Engineer: The target is a leucine-rich repeat domain-containing protein from an unclassified Paenibacillus, possibly just one domain of it. The site is mostly loops, with parts of helices and strands. The binder is an antibody Fv, numbered sequentially along each chain.

Target sequence: MNKNDDESLTKEDLESLTDVFLSGKGIKSLQGLEYAVNVTTLDLSRNPINDLSPLAGLIKLRRLEAADNNIKDLAPVSKTTGLG

Starting design: VH: EVQLVESGGGLVQPGGSLRLSCAASGFPFVAIPIHWVRQAPGKGLEWVAYILALFSLTSYADSVKGRFTISADTSKNTAYLQMNSLRAEDTAVYYCARDNTENPRELNHYFPYWGQGTLVTVSS VL: DIQMTQSPSSLSASVGDRVTITCRASQSIGNNLAWYQQKPGKAPKLLIYSASSLQSGVPSRFSGSRSGTDFTLTISSLQPEDFATYYCQQYTSPSPLTFGQGTKVEIK

In silico complex, binder last:
Amino acid sequence: MNKNDDESLTKEDLESLTDVFLSGKGIKSLQGLEYAVNVTTLDLSRNPINDLSPLAGLIKLRRLEAADNNIKDLAPVSKTTGLG
Amino acid sequence: EVQLVESGGGLVQPGGSLRLSCAASGFPFVAIPIHWVRQAPGKGLEWVAYILALFSLTSYADSVKGRFTISADTSKNTAYLQMNSLRAEDTAVYYCARDNTENPRELNHYFPYWGQGTLVTVSS
Amino acid sequence: DIQMTQSPSSLSASVGDRVTITCRASQSIGNNLAWYQQKPGKAPKLLIYSASSLQSGVPSRFSGSRSGTDFTLTISSLQPEDFATYYCQQYTSPSPLTFGQGTKVEIK
Repeated sequence: MNKNDDESLTKEDLESLTDVFLSGKGIKSLQGLEYAVNVTTLDLSRNPINDLSPLAGLIKLRRLEAADNNIKDLAPVSKTTGLG
Repeated sequence: EVQLVESGGGLVQPGGSLRLSCAASGFPFVAIPIHWVRQAPGKGLEWVAYILALFSLTSYADSVKGRFTISADTSKNTAYLQMNSLRAEDTAVYYCARDNTENPRELNHYFPYWGQGTLVTVSS
Repeated sequence: DIQMTQSPSSLSASVGDRVTITCRASQSIGNNLAWYQQKPGKAPKLLIYSASSLQSGVPSRFSGSRSGTDFTLTISSLQPEDFATYYCQQYTSPSPLTFGQGTKVEIK
């Protein structure tokens, strides 16, 4: 079982991401994504996500697809312009 | 260019262990799922496991749950399959394959990219 | 788990023949189906995704279609390089990914 391999992720790995397409991947938690500060497009549709707080500081995020999740609170992304 | 190169296959006794490697290049490794798919001699394809390193997300086929562990080292762009408690029915060519996550809004658990495979033989 | 039942298990055909291979899903999977070609000693090669979308670089003689839970791969005019084994694969999340058992296309 490999529950903590993301401890080896570097800031540089995450900072290289701009377009991330992860629809229907079984994602439950966005922990760690707060370091992807250069992401402009993010598709997280069709996942069992309920907490968008890791996205709150992603000021370059222009398009977010989050349909078909379990989200109750959109406040973390209230300033993101391309919500879907 | 996308490349996936498996290594670490070989002959192992039942109950033994082996670790396979999948060296990846040409894509943002941390953000794209990597899968293991196996094929027993003369048989069809069987999905085994996947990892999405970005979220430490893993999933396993029931036939390997509790015995196999998938992991990643993003500094080496390499995924691993640790195989423990090996059985004769684990004998197969093991492929790593890249999920297609490039098209927005599509379900993308199909595999445009595969490695060459590495043979694992579990035999007394 | 979603089972994919592929038929026939093998067939013999001549160059120039129209070949059809079918897969049936045990439940609705929408268009979440891919087709692969595999030659001996080689990794599978993606031909079709989303039931009917042709992968880049794949010859136009290959096509896919869907009717309900029945999926068909068609080769309109079989070529010598098309003798291989073909697999379907469903990818309906979050269930395990499953493949059909394969169809071997042999020279007559």

Analyst: All the structures and binding effects here come from computational prediction, not laboratory measurement.

Engineer: The starting design has no reliable pose, so its contacts are unknown. Does the variant with VH Pro104→Phe and Arg105→Leu, in CDR-H3, lose affinity for the target?

Analyst: Yes, a loss is predicted. The pose remains uncertain, so contacts can't explain it. The starting design stays the incumbent, our best so far.

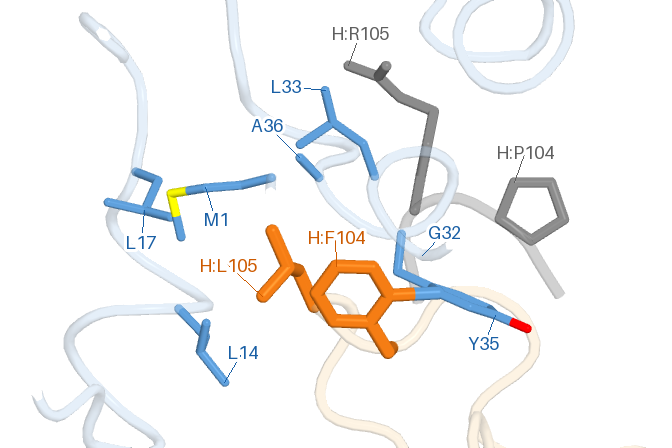
VH Pro104→Phe and Arg105→Leu near target Leu14, Leu17 and Leu33, with the old binder overlaid on the new pose, old side chains gray, new ones orange and target residues blue. The close-ups each come from a single predicted structure, whose polar contacts are dashed; only those that persist from model to model count as bonds in the text.

Engineer: Is VH Phe55→Leu, in CDR-H2, worth pursuing for binding?

Analyst: No, it is predicted to bind worse, again without a trustworthy pose to show why.

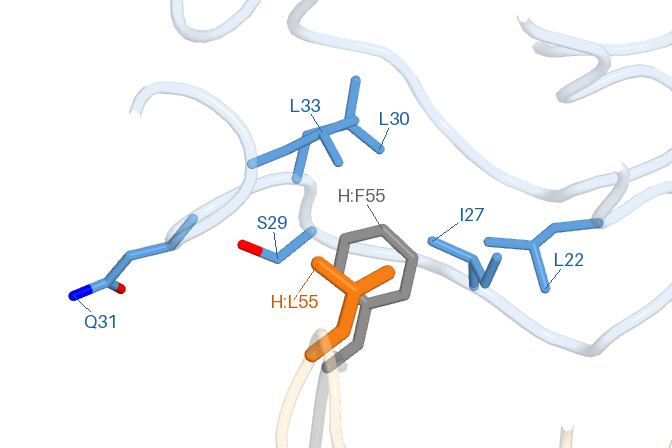
VH Phe55→Leu with target Ile27, Leu30 and Leu33.

Engineer: Will the target be bound less tightly after VH Pro28→Phe, in CDR-H1?

Analyst: No, about equally tightly in the prediction. The placement is still unresolved, and the incumbent stays.

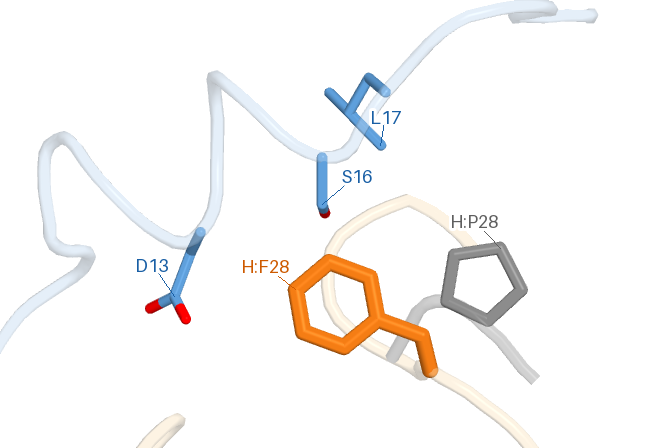
VH Pro28→Phe with target Asp13, Ser16 and Leu17.

Engineer: Is this binder improved by VH His109→Ser, in CDR-H3?

Analyst: It appears so, with a large predicted gain. A credible pose emerges, in which the serine hydrogen-bonds to target Lys25. A smaller polar side chain probably leaves the lysine room that histidine denies it. This becomes the incumbent.

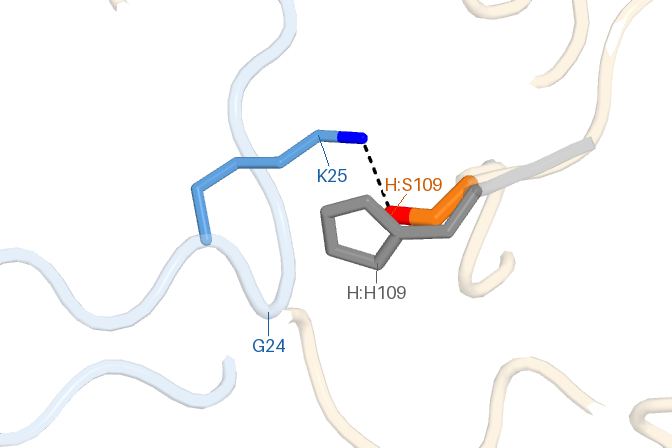
VH His109→Ser with target Gly24 and Lys25.

Engineer: VH Ala31, in CDR-H1, rests against target Leu17, and VH Ser109 has that hydrogen bond. Should I expect Ala31→Pro with Ser109→Gly to boost binding?

Analyst: No, expect a decline. Proline reaches target Leu17 and Val20, but glycine only grazes Lys25. VH Asn108 also loses its hydrogen bond to that lysine, and nearby packing shifts. The lost bonds may be responsible, though neither mutation is isolated.

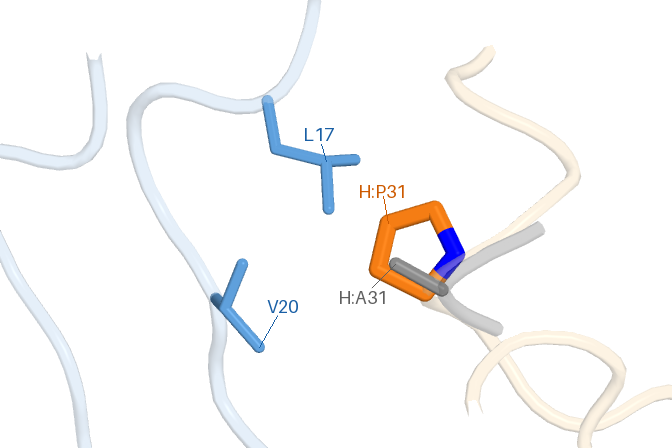
VH Ala31→Pro with target Leu17 and Val20.

Engineer: VH Phe55 nestles against target Ile27, Leu30 and Leu33, while VH Asp99, in CDR-H3, forms a salt bridge with target Lys25. Does the Phe55→Tyr, Asp99→Tyr variant lose affinity?

Analyst: Yes, predicted affinity falls sharply, and no dependable pose remains. Removing the lysine's charge partner and pushing a hydroxyl into a hydrophobic patch are both plausible causes.

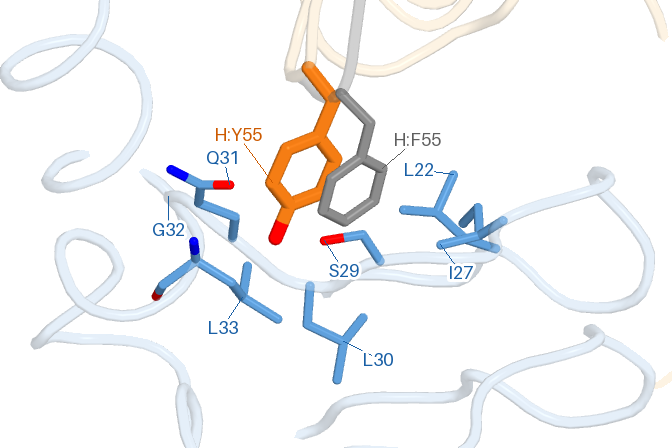
VH Phe55→Tyr with target Ile27, Leu30 and Leu33.

Engineer: VH Asp99 and Ser109 both hold target Lys25. Is Asp99→Glu with Ser109→Asn worth pursuing?

Analyst: Not for binding, which is predicted to be about unchanged. Glutamate keeps the salt bridge and lies against the lysine, while asparagine only brushes target Gly24 and Lys25. Retaining the charge may make the serine's bond dispensable. The incumbent stays.

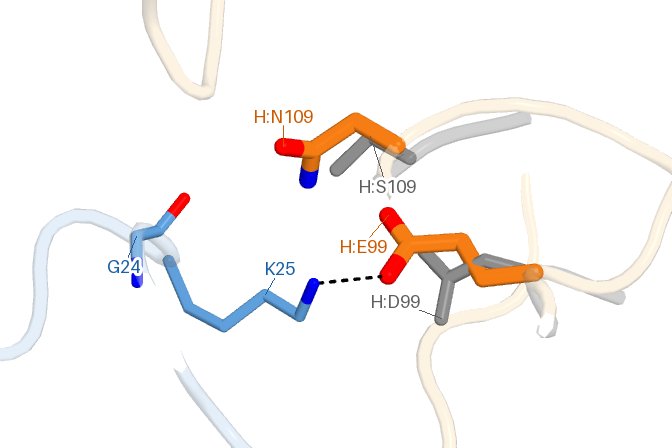
VH Asp99→Glu and Ser109→Asn with target Gly24 and Lys25.

Engineer: VH Pro33, in CDR-H1, leans on target Lys25. Will the target be bound less tightly after Pro33→Val?

Analyst: No, modelled binding is about equal. Valine makes the same contact, probably because it is similarly compact and nonpolar. Proline is retained.

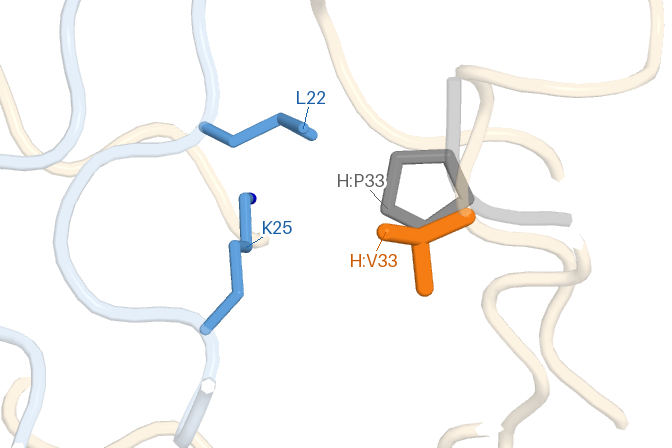
VH Pro33→Val with target Leu22 and Lys25.

Engineer: VH Tyr50, in CDR-H2, hydrogen-bonds to the backbone of target Lys25, and VH Thr101, in CDR-H3, skims target Phe21. Is the binder improved by Tyr50→Met with Thr101→Ser?

Analyst: It appears so: predicted binding improves, and both join the incumbent. Methionine only grazes target Lys25, and serine lightly meets Phe21, Leu22 and Lys25. Elsewhere, VH Leu107 gains contact with target Ser23, and VL Pro94 shifts from target Gly24 to Gly26. The slimmer side chains may let the loops settle better, but neither earns the credit alone.

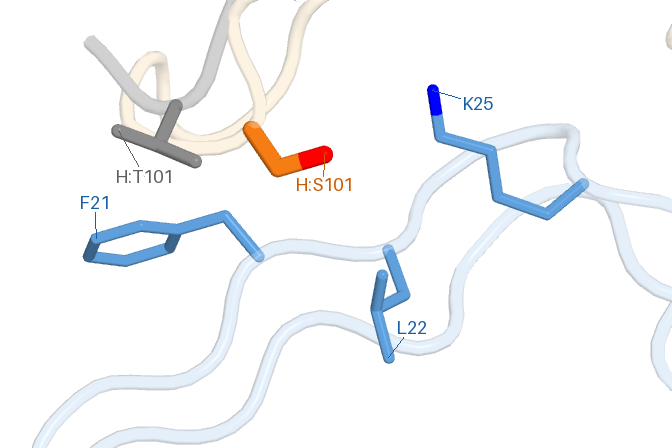
VH Thr101→Ser with target Phe21, Leu22 and Lys25.

Engineer: VH Leu52, in CDR-H2, sits against target Leu22 and Ile27. Should I expect Leu52→Tyr to boost binding?

Analyst: No, expect a steep decline. The pose becomes uncertain, which suggests that a large ring with a polar tip fits poorly against these aliphatic residues.

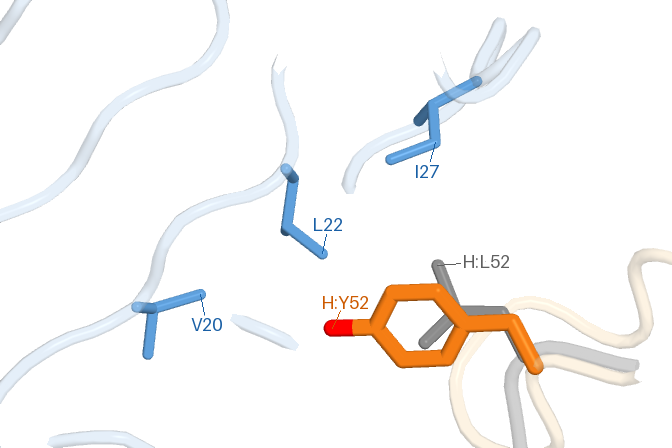
VH Leu52→Tyr with target Val20, Leu22 and Ile27.

Engineer: VH Ile51, in CDR-H2, has no consistent target contact. VH Arg105 hydrogen-bonds through its backbone to target Asp43 and forms a salt bridge with Glu65, but lies near the target's Arg63. Does the Ile51→Lys, Arg105→Gly variant lose affinity?

Analyst: No, it gains predicted affinity and becomes the incumbent. Glycine keeps the backbone bond while shedding both the salt bridge and the like-charge encounter. Relief of repulsion may outweigh the lost bridge. The new lysine makes no lasting target contact, though this step can't exclude an indirect contribution.

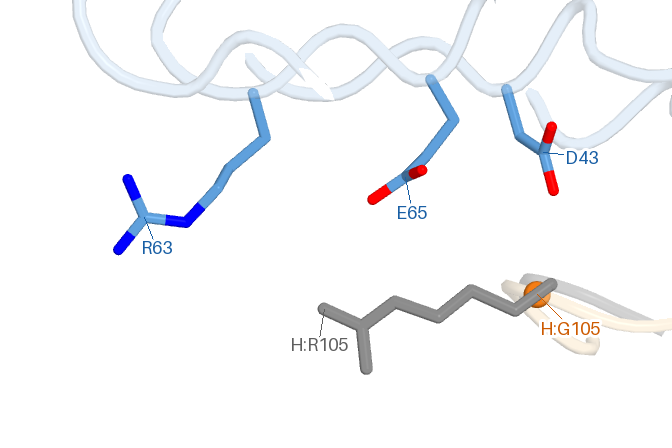
VH Arg105→Gly with target Asp43, Arg63 and Glu65.

Engineer: VH Ser56, in CDR-H2, has no regular partner on the target, while VH Ser109 still bonds to target Lys25. Is Ser56→Val with Ser109→Leu worth pursuing?

Analyst: No, it is predicted to bind far worse, with no reliable pose. A bulky nonpolar residue beside the lysine's charged tip is a likely cause, but valine may share the blame.

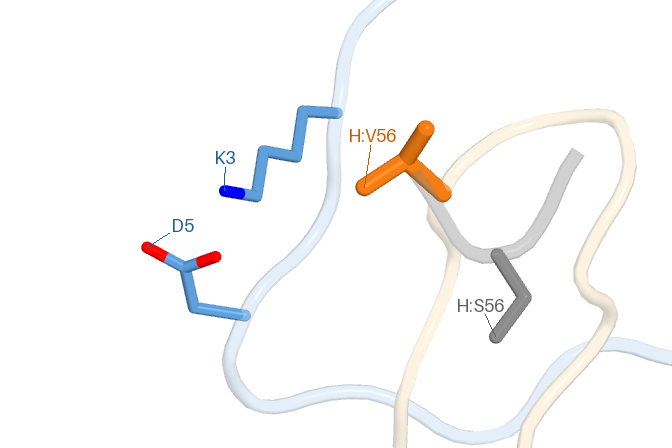
VH Ser56→Val with target Lys3 and Asp5.

Engineer: At that same unengaged position, will the target be bound less tightly after VH Ser56→Asp?

Analyst: No, about as tightly, by the prediction. The aspartate approaches the like charge of target Asp6, and VH Thr74 loses a hydrogen bond to target Asp13, apparently at little cost. The incumbent keeps serine.

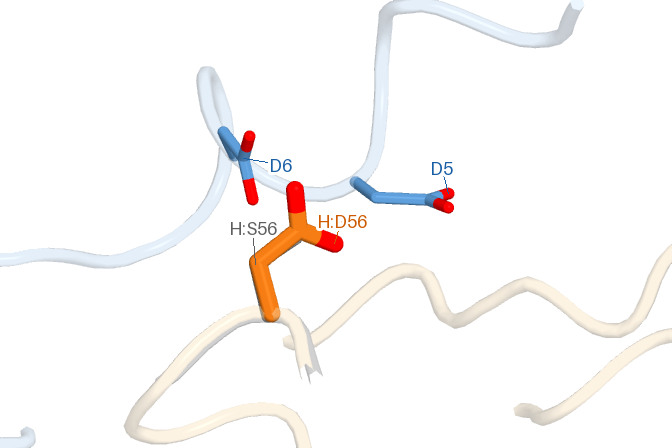
VH Ser56→Asp with target Asp5 and Asp6.

Engineer: VH Pro33 now contacts target Leu22 and Lys25, and VH Leu57, in CDR-H2, covers target Lys25, Gly26 and Ile27. Is the binder improved by Pro33→Leu with Leu57→Thr?

Analyst: It appears not; computed binding worsens greatly. The new leucine loses target Leu22, and threonine scarcely reaches the loop, although VH Leu54 gains target Leu17. Poorer packing at either mutated position could account for it.

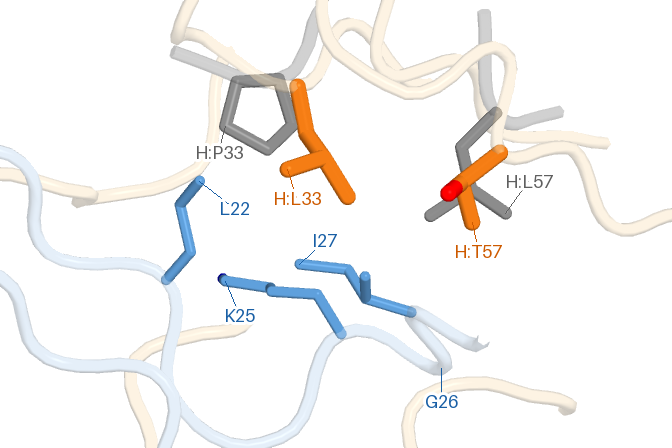
VH Pro33→Leu and Leu57→Thr with target Leu22, Lys25, Gly26 and Ile27.

Engineer: VH Leu54, in CDR-H2, rests on target Leu33, and VH Ser56 remains free. Should I expect Leu54→Arg with Ser56→Ala to boost binding?

Analyst: No, expect a large decline, with the pose no longer defined. Placing a charge against a leucine-rich surface is the likelier problem, though this step doesn't separate the mutations.

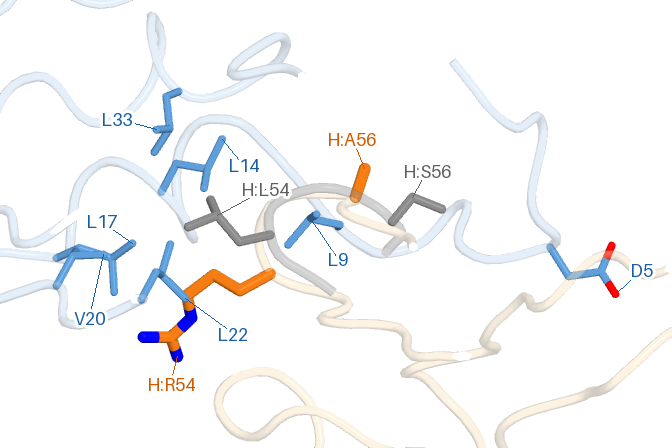
VH Leu54→Arg and Ser56→Ala with target Asp5, Leu14, Leu17 and Leu33.

Engineer: VH Leu52 contacts target Leu22 and Ile27, and VH Asn108, in CDR-H3, hydrogen-bonds to target Lys25. Does the Leu52→Phe, Asn108→Phe variant lose affinity?

Analyst: Yes, the predicted loss is large, and the pose is unreliable. As with tyrosine, a ring may crowd VH position 52, but losing the asparagine's bond could matter too.

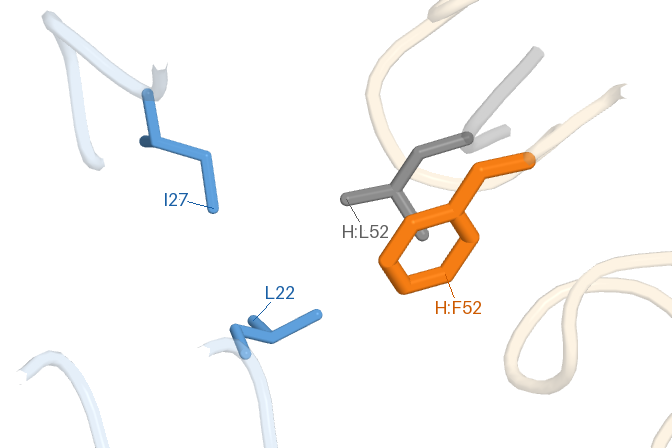
VH Leu52→Phe with target Leu22 and Ile27.

Engineer: Which design comes out best overall?

Analyst: The incumbent carrying VH Tyr50→Met, Ile51→Lys, Thr101→Ser, Arg105→Gly and His109→Ser, with VL unchanged. It is predicted to bind far better than the start, with moderate confidence in its interface.

Final design: VH: EVQLVESGGGLVQPGGSLRLSCAASGFPFVAIPIHWVRQAPGKGLEWVAMKLALFSLTSYADSVKGRFTISADTSKNTAYLQMNSLRAEDTAVYYCARDNSENPGELNSYFPYWGQGTLVTVSS VL: DIQMTQSPSSLSASVGDRVTITCRASQSIGNNLAWYQQKPGKAPKLLIYSASSLQSGVPSRFSGSRSGTDFTLTISSLQPEDFATYYCQQYTSPSPLTFGQGTKVEIK

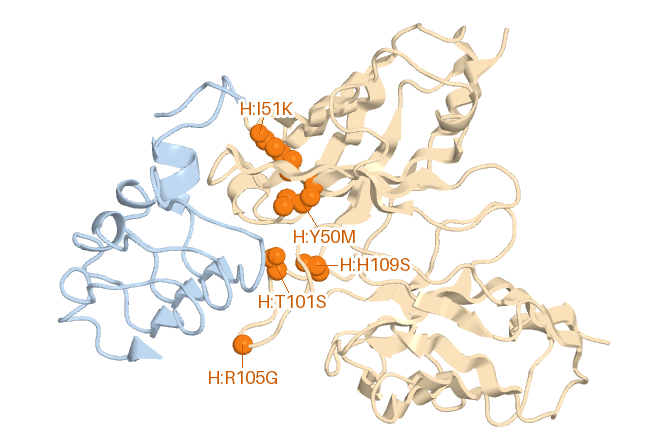
The whole final complex, with the target pale blue, the binder pale orange and side chains that differ from the start as orange spheres.

Engineer: What does this target want from a binder?

Analyst: The predictions favor polar partners around target Lys25: an acid at VH 99, asparagine at VH 108 and a small polar residue at VH 109. Serine there is the only mutation shown to help on its own.

They also favor fitted hydrophobic side chains: VH Leu52 against target Leu22 and Ile27, VH Leu54 and Phe55 around target Leu33, and VH Leu57 and VL Pro94 over target Lys25 and Gly26. VH 33 suits compact proline or valine.

Around that core, VH Val30 and Ala31 meet target Leu9 and Leu17, and VH framework residues Asp73 and Thr74 hydrogen-bond to target Ser8. VH Ser101 and Pro104 engage target Phe21, VH Leu107 meets target Ser23 and Arg46, and the backbone of VH Gly105 bonds to target Asp43.

The predictions argue against aromatic rings at VH 52 and bulk at VH 109. Less certainly, since the evidence comes from paired mutations, they disfavor charge at VH 54, weakened packing at VH 33 and 57, and aromatic replacements for the polar partners of target Lys25.